Recognition of a DinB-like domain by a helical minibinder

The target is a DinB-like domain-containing protein from Comamonadaceae: MVPDARTRIAIGTHETHLITEFLRGGVREWMLDIGTQALGEGPFRREPPTPLELENAIEHVENAVMPLLRQMPPGSQLVTADAPARELHRLVHEREAHGALLLIDDIEQVFNQLVAVSLGRPAASAGLPVRAEFAAYVLILRETMHHLGFASLTLLPVSSR

The starting design is a minibinder of 66 residues: DPTIDDLREEVAATPDSDIPRLEFLLSFAESALAKNEAQGGPEAERMARELRAIIERIRAQLARNQ

A model of the two together, with the target as the first chain:
Amino acid sequence: MVPDARTRIAIGTHETHLITEFLRGGVREWMLDIGTQALGEGPFRREPPTPLELENAIEHVENAVMPLLRQMPPGSQLVTADAPARELHRLVHEREAHGALLLIDDIEQVFNQLVAVSLGRPAASAGLPVRAEFAAYVLILRETMHHLGFASLTLLPVSSR
Amino acid sequence: DPTIDDLREEVAATPDSDIPRLEFLLSFAESALAKNEAQGGPEAERMARELRAIIERIRAQLARNQ
């Protein structure tokens, strides 16, 4: 299946930008006041984030993204050029092979591991970066994909464009 | 697949000089190709072959405008 629209997500430090471009022409944009350092109460204070920090961030991101559900076209192709998404892809696949695709299930699995780390499991045994900013990125991405109904994320190719 | 036909139609309607539009269509097709290649199966493989042909066509148009 080839969708008729593409949605690019750019998760920044203080804003998240969603840009939908339709195959036949037309553009819709949304700018959300969420980012890896803008999770309601600011950035995560602990590395790894605490369970309370994760819960508060989840609620904040959910509240920011849910209004877009009615506004966005269903079934658009989600894409990103974000560097942390490439890092996430390498963690999920362990080898840089040929794919540029992350399924929501892959992202859910990493997110569940981050939650387990927040509860006391060693990050090294899970093979995860301990950086709070990475945890925030995965959280925002997971919440956005979950609530807006994106089943997958495609990494944009590395190009001079 | 009606959307593959739409993509072909949009490519055919885009002049070689409209570089931003060609680059969008290329990126659109490449993203769809990656999704189909990961999915696998006979239908996804058929879609991938069609997308590769479209991608090569767009790349040739872009190359003429170097």

All structures and binding effects here are model predictions, and experiments might show otherwise.

The starting design rests on the target mainly through its first two helices. On helix 1, T3 and I4 lie against target V2, L7 meets target L23, and D6, E9 and E10 form salt bridges with target R24. On helix 2, R21 hydrogen-bonds to the backbone of target L23 and S27 to target R6. F24 leans on target E21, F28 nestles among target D4, A5, R6 and L23, and A38 reaches target L101. A32 and, from helix 3, L51 also touch target V2. Each trial edits the best binder so far, called the incumbent.

Trial 1. Should S31L and L51F be adopted, the target is predicted to be held more weakly. S31 on helix 2 only grazes target Q77, V79, T154 and L156, while L51 rests on target V2. Either larger side chain could crowd the interface, but the variant cannot be placed reliably, so the cause is uncertain.

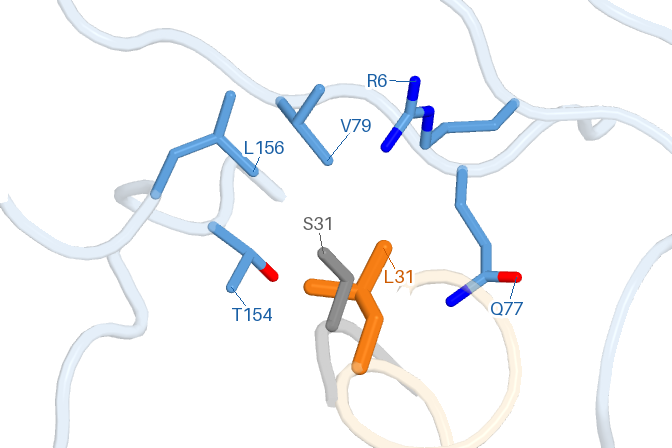
S31L beside target R6, Q77, V79, T154 and L156, with the old side chain gray, the new one orange and target residues blue. These views use one predicted model apiece and draw its polar contacts as dashes; a bond that most other predictions lack is treated as absent in the text.

Trial 2. The L7M variant's predicted binding far outperforms the incumbent's. Methionine meets target L23 as leucine does. Elsewhere, T3 reaches target D4 and S27 adds a backbone hydrogen bond to target R6, while A32 and L51 ease off target V2. The flexible, unbranched side chain may let the helices settle more favorably. L7M is carried forward.

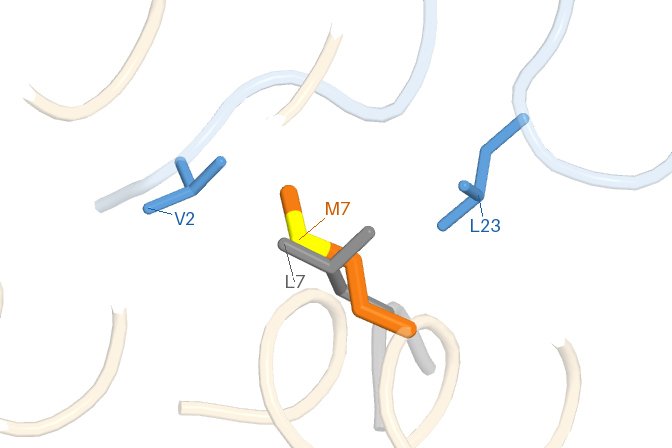
L7M with target V2 and L23.

Trial 3. With A32H and K35I on the binder, computed affinity falls steeply relative to the incumbent. I35 keeps lysine's contact with target Q77, but H32 finds no stable partner. The binder's D1 and I4 lose contacts with target V2, and S27 loses its backbone bond to target R6. A bulky ring or a β-branched side chain on helix 2 may disturb the seating.

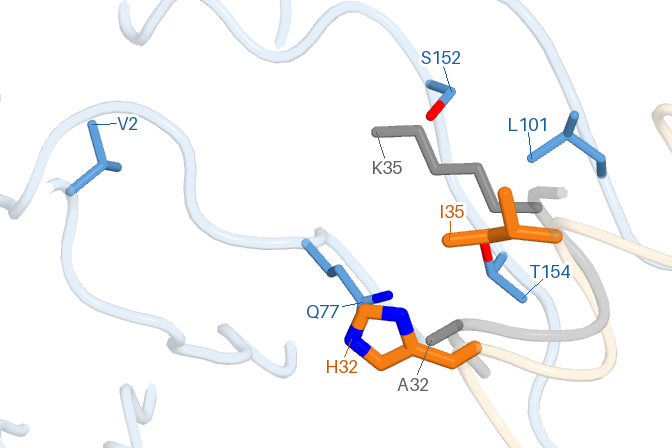
K35I and A32H with target V2, Q77, L101, S152 and T154.

Trial 4. Engagement of the target by the A32S and K35L variant is predicted to intensify. L35 lies against target P3 as well as Q77, while S32, like alanine, only brushes target V2 and Q77. S31 gains a hydrogen bond to target R6. Leucine's nonpolar contact with proline is a plausible benefit, though the edits are not separated. Both join the incumbent.

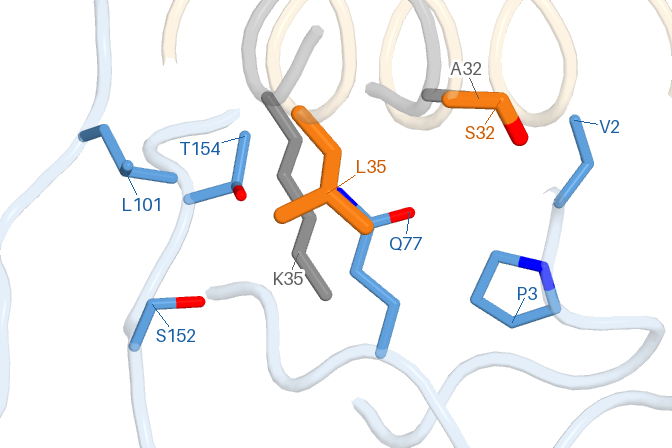
K35L and A32S with target V2, P3, Q77, L101, S152 and T154.

Trial 5. The I4V and S31E variant is expected to bind the target far worse. V4 still touches target V2. E31 replaces serine's hydrogen bond to target R6 with a salt bridge and reaches target V79, but S27 loses its backbone bond to that arginine and E10 leaves target L23. The new charge pair may not repay the cost of fitting in a long carboxylate side chain.

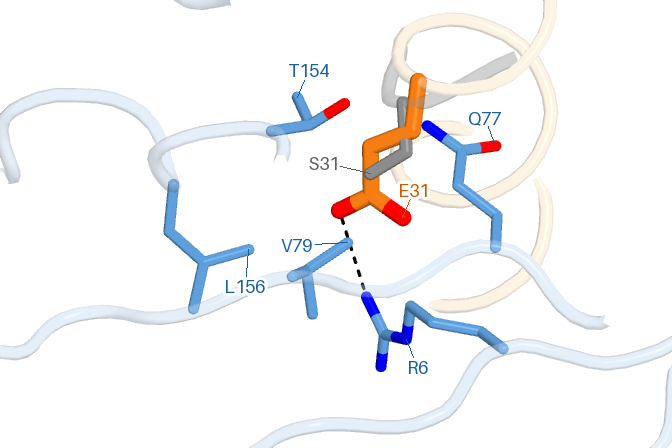
S31E with target R6, Q77, V79, T154 and L156.

Trial 6. The E10D and F28M variant's modelled grip is far looser than before. In the incumbent, E10 pairs with target R24 and F28 covers target D4, A5, R6 and L23. Aspartate shortens the acid's reach and methionine removes a flat ring, but with no dependable bound structure, neither can be blamed individually.

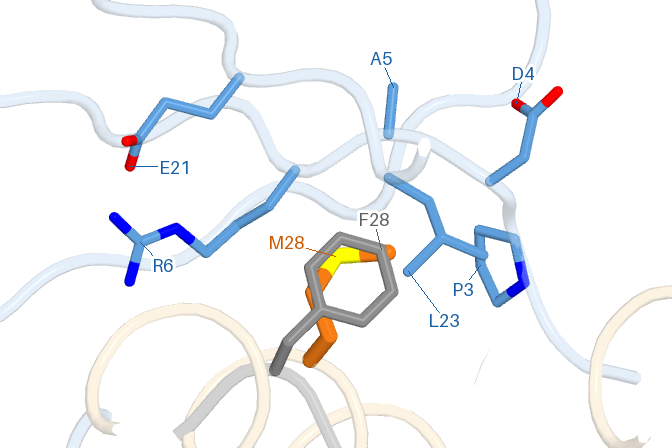
F28M with target P3, D4, A5, R6, E21 and L23.

Trial 7. Should D1V and S31F be adopted, the predicted hold on the target is much weaker. V1 gives up aspartate's hydrogen bond to the backbone of target V2, and T3 loses its own. F31 lies against target P3, Q77 and T154 but forfeits serine's bonds to target R6 and Q77. Added nonpolar surface seems a poor exchange for these polar anchors.

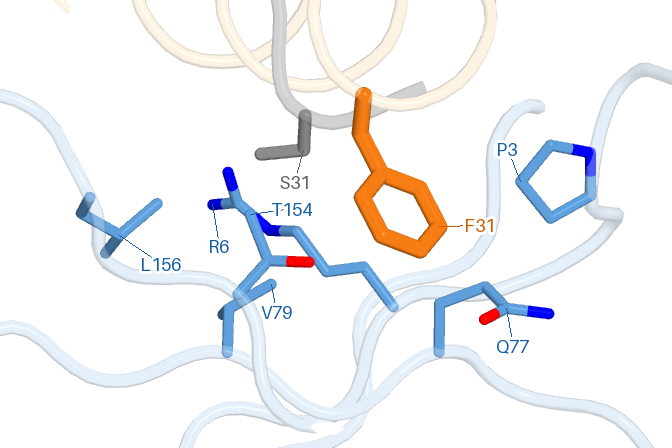
S31F with target P3, R6, Q77, V79, T154 and L156.

Trial 8. The F28L and A38S variant's computed binding underperforms the incumbent's by a wide margin. L28 retains target L23 but no longer reaches target D4, A5 or R6, and S38 scarcely meets target L101. S27 and S31 also lose hydrogen bonds. Thinner packing probably unsettles helix 2, even though F24 gains contacts.

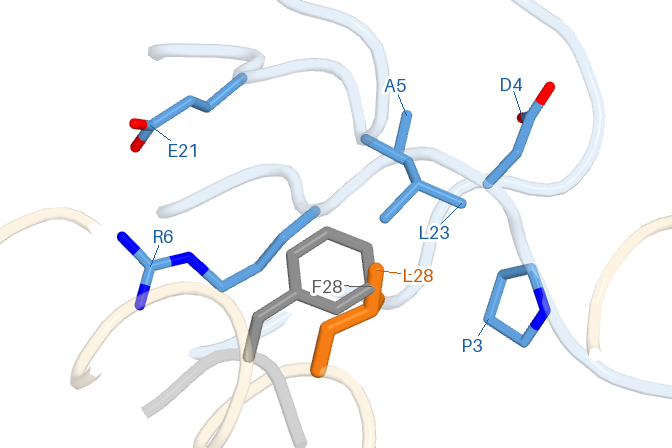
F28L with target P3, D4, A5, R6, E21 and L23.

Trial 9. With T3L on the binder, predicted affinity drops sharply. Leucine still touches target D4 but loses threonine's packing and hydrogen bond with target V2. S31 also shifts a hydrogen bond from target R6 to Q77. This lone edit suggests that the target's N-terminal backbone favors a small polar partner here.

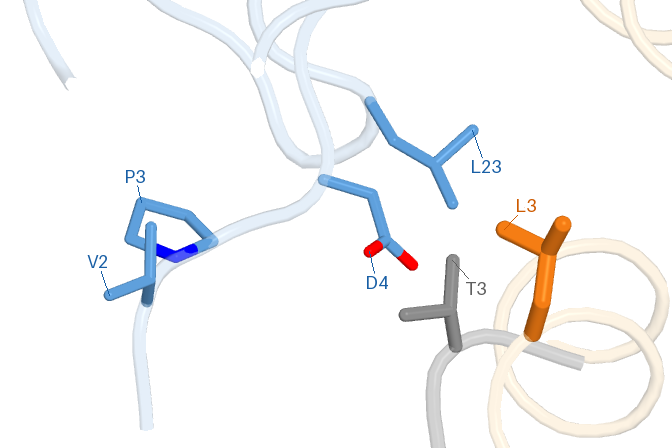
T3L with target V2, P3, D4 and L23.

Trial 10. Engagement by the E10Y and S27D variant is predicted to wane. Y10 lies on target L23 and R24 but cannot form glutamate's salt bridge, and E9 loses its bridge too. D27 trades hydrogen bonds to target R6 for a salt bridge, while R21 releases the backbone of target L23. Charge pairing at one arginine apparently fails to offset these losses.

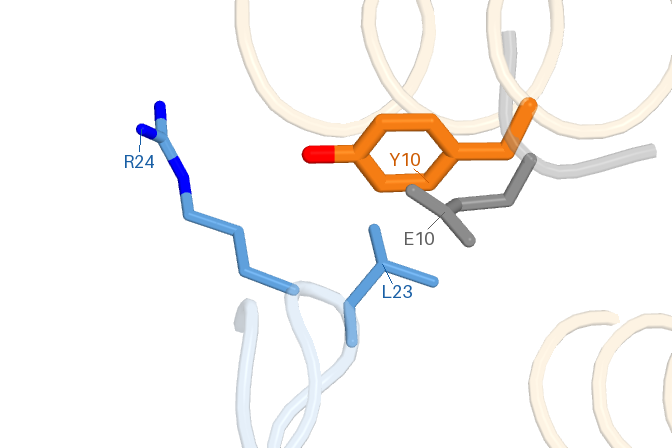
E10Y with target L23 and R24.

Trial 11. The E10W and S32N variant is expected to bind much worse. Tryptophan removes a charge facing target R24, and asparagine enlarges a residue that skims target V2 and Q77. The variant's placement is uncertain, so lost attraction and crowding remain conjectures.

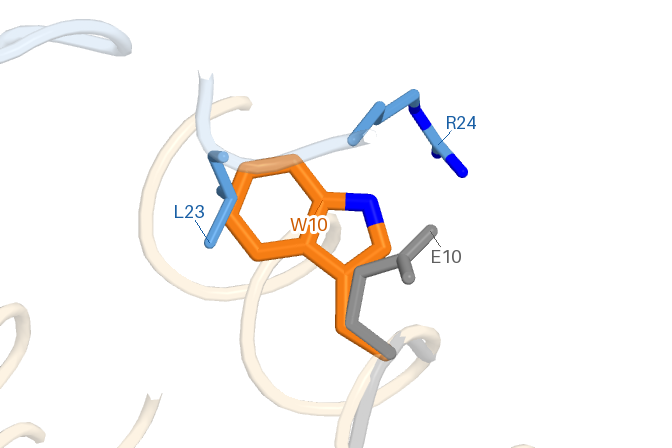
E10W, laid onto the earlier design's pose, with target L23 and R24.

Trial 12. The I4L and E10S variant's modelled grip is looser than before. L4 preserves the contact with target V2, but S10 only grazes target L23 and does not reach target R24. D6 loses its packing and E9 its salt bridge with that arginine, suggesting that E10 helps position it for the neighboring acids.

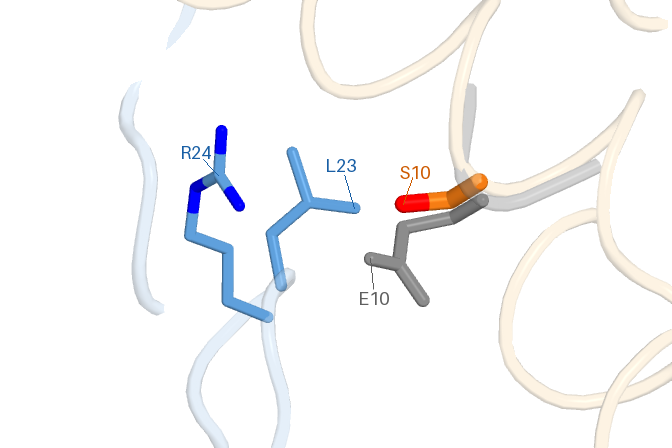
E10S with target L23 and R24.

Trial 13. Should F24K and A38I be adopted, the target is predicted to be held far more weakly. K24 leaves target E21 to touch target L23 and bond to the backbone of target F22, while I38 stays on target L101. F28 shifts from target D4 toward E21 and F22, and the binder's E10 and R21 lose contacts with target L23. This rearrangement may cost more than the new bond supplies.

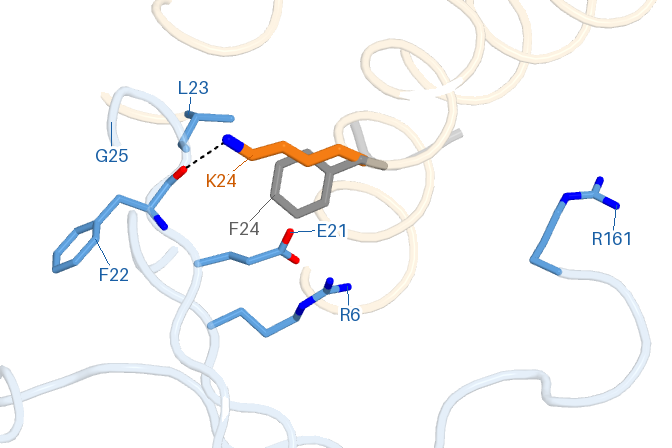
F24K with target R6, E21, F22, L23, G25 and R161.

Trial 14. The A34I and N36V variant's predicted binding outperforms the incumbent's. Where alanine hardly reaches target T154, I34 fits against target G99, L101 and T154. V36 remains peripheral near target V2, and S31 gains a hydrogen bond to target Q77. Extra nonpolar burial along helix 2 is a likely reason, although neither edit is tested alone. Both are carried forward.

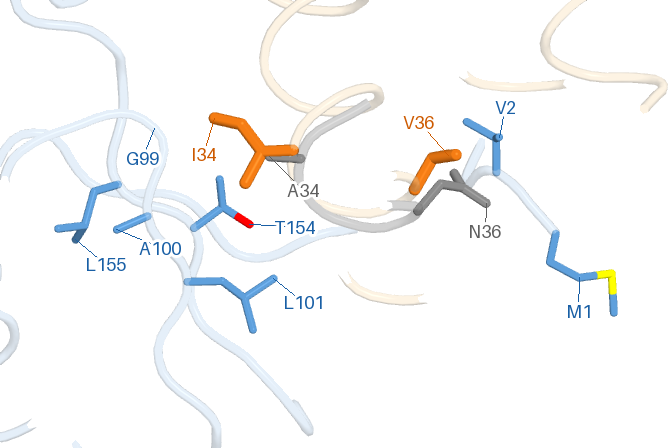
A34I and N36V with target M1, V2, G99, A100, L101, T154 and L155.

Trial 15. With D6Y and I34A on the binder, computed affinity decreases. A34 surrenders the patch around target L101. Y6 lies on target L23 and R24, but the salt bridges to that arginine from binder positions 6, 9 and 10 all vanish. Either loss could explain the decline.

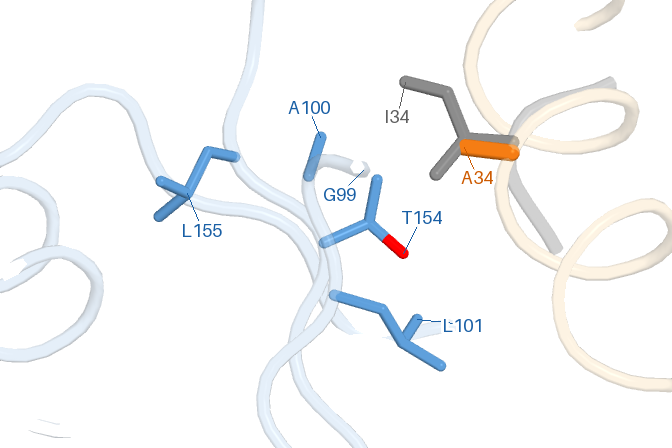
I34A with target G99, A100, L101, T154 and L155.

Trial 16. Engagement by the I4V variant is predicted to persist essentially unchanged. The shorter valine only brushes target V2, and S31 drops a hydrogen bond to target Q77, at little apparent cost. This points to S31E as the likelier liability in trial 5, although the incumbent has since changed.

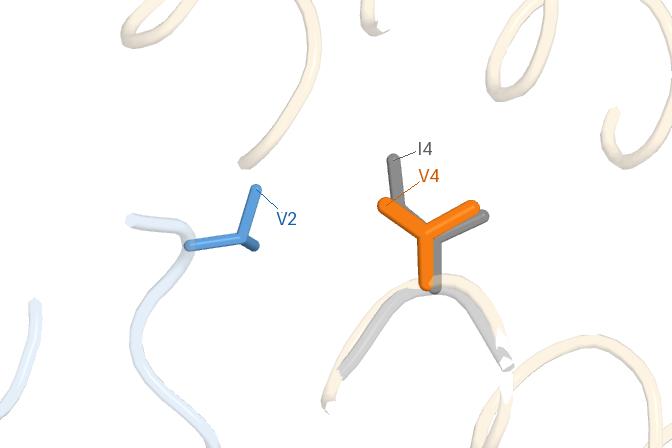
I4V with target V2.

Trial 17. The E9Y variant is expected to bind about as well as the incumbent. Tyrosine abandons the salt bridge to target R24 and finds no lasting contact. D6 loses some packing, but both it and E10 keep their bridges, which may be enough for the arginine. The incumbent retains E9.

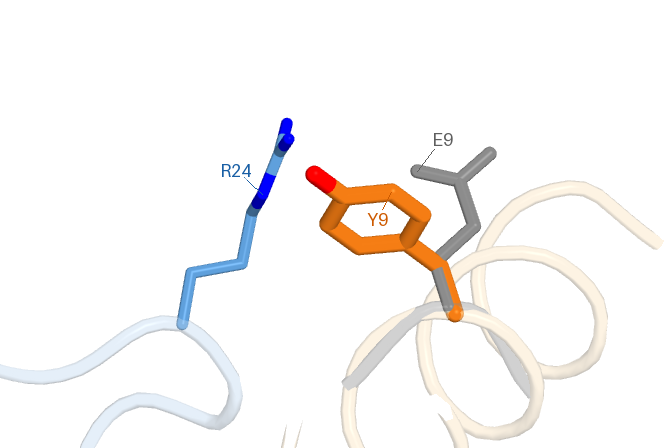
E9Y with target R24.

Trial 18. The S31V and R59E variant's modelled grip is scarcely tighter or looser than before. V31 exchanges hydrogen bonds to target R6 and Q77 for packing against target Q77, V79 and T154, perhaps an even trade for so compact a residue. Position 59 on helix 3 has no steady target partner in either form. The incumbent stands.

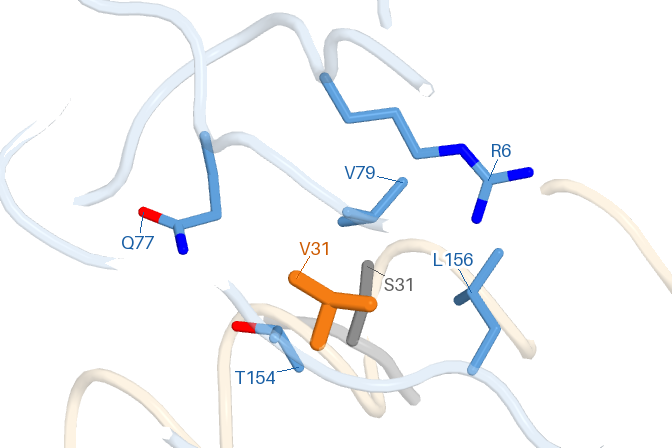
S31V with target R6, Q77, V79, T154 and L156.

Trial 19. Should F24W and F28M be adopted, the target is predicted to be held about equally tightly. M28 keeps target D4, A5 and L23 but loses target R6. W24 adds a hydrogen bond to target E21 and contact with target L23. Tryptophan may compensate for the missing ring, or methionine may suffice, with E10D the main liability in trial 6. Neither edit is kept.

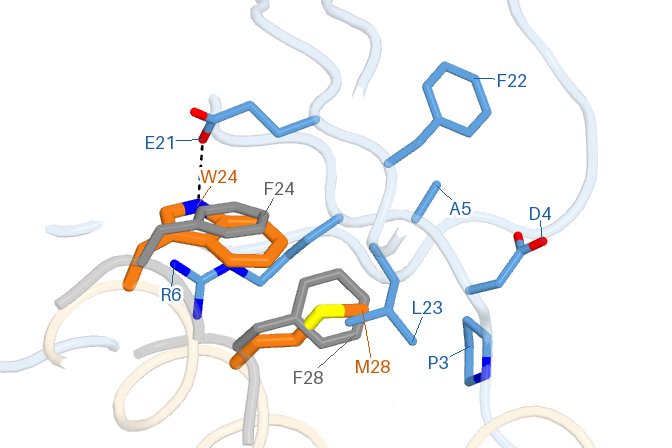
F28M and F24W with target P3, D4, A5, R6, E21, F22 and L23.

The best design in the series is that of trial 14, carrying L7M, A32S, A34I, K35L and N36V. Its interface is confidently modelled, and it is predicted to bind far better than the start: DPTIDDMREEVAATPDSDIPRLEFLLSFAESSLILVEAQGGPEAERMARELRAIIERIRAQLARNQ

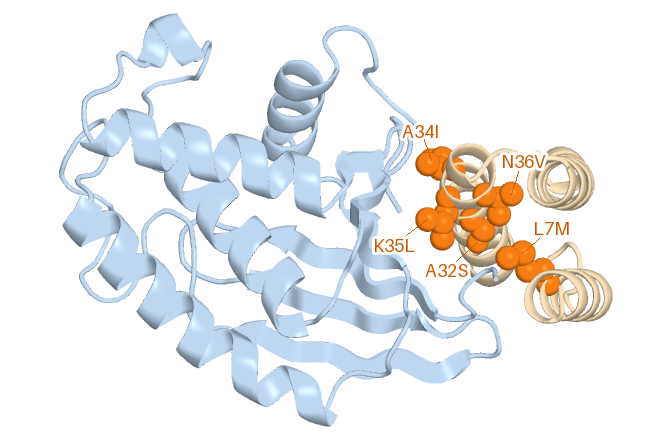
The final complex, with the target pale blue, the binder pale orange and side chains that differ from the start as orange spheres.

On helix 1, the predictions favor threonine at position 3, bonded to the backbone of target V2, and methionine at 7, against target L23. Single edits support both. They also favor acids facing target R24, especially glutamate at 10 and probably aspartate at 6, whereas the acid at 9 is dispensable and position 4 tolerates valine.

On helix 2 the evidence comes from paired edits and is less certain. The predictions favor an aromatic residue at 24, over target E21, and phenylalanine at 28, with methionine acceptable there alongside W24. Position 31 suits a compact serine or valine near target Q77. Isoleucine at 34 and leucine at 35, accompanied by V36 and S32, extend nonpolar contact to target L101 and P3 respectively. The predictions disfavor stripping polar anchors from the binder's N terminus, replacing E10, and placing lysine at 24, leucine at 28 or a large side chain at 31.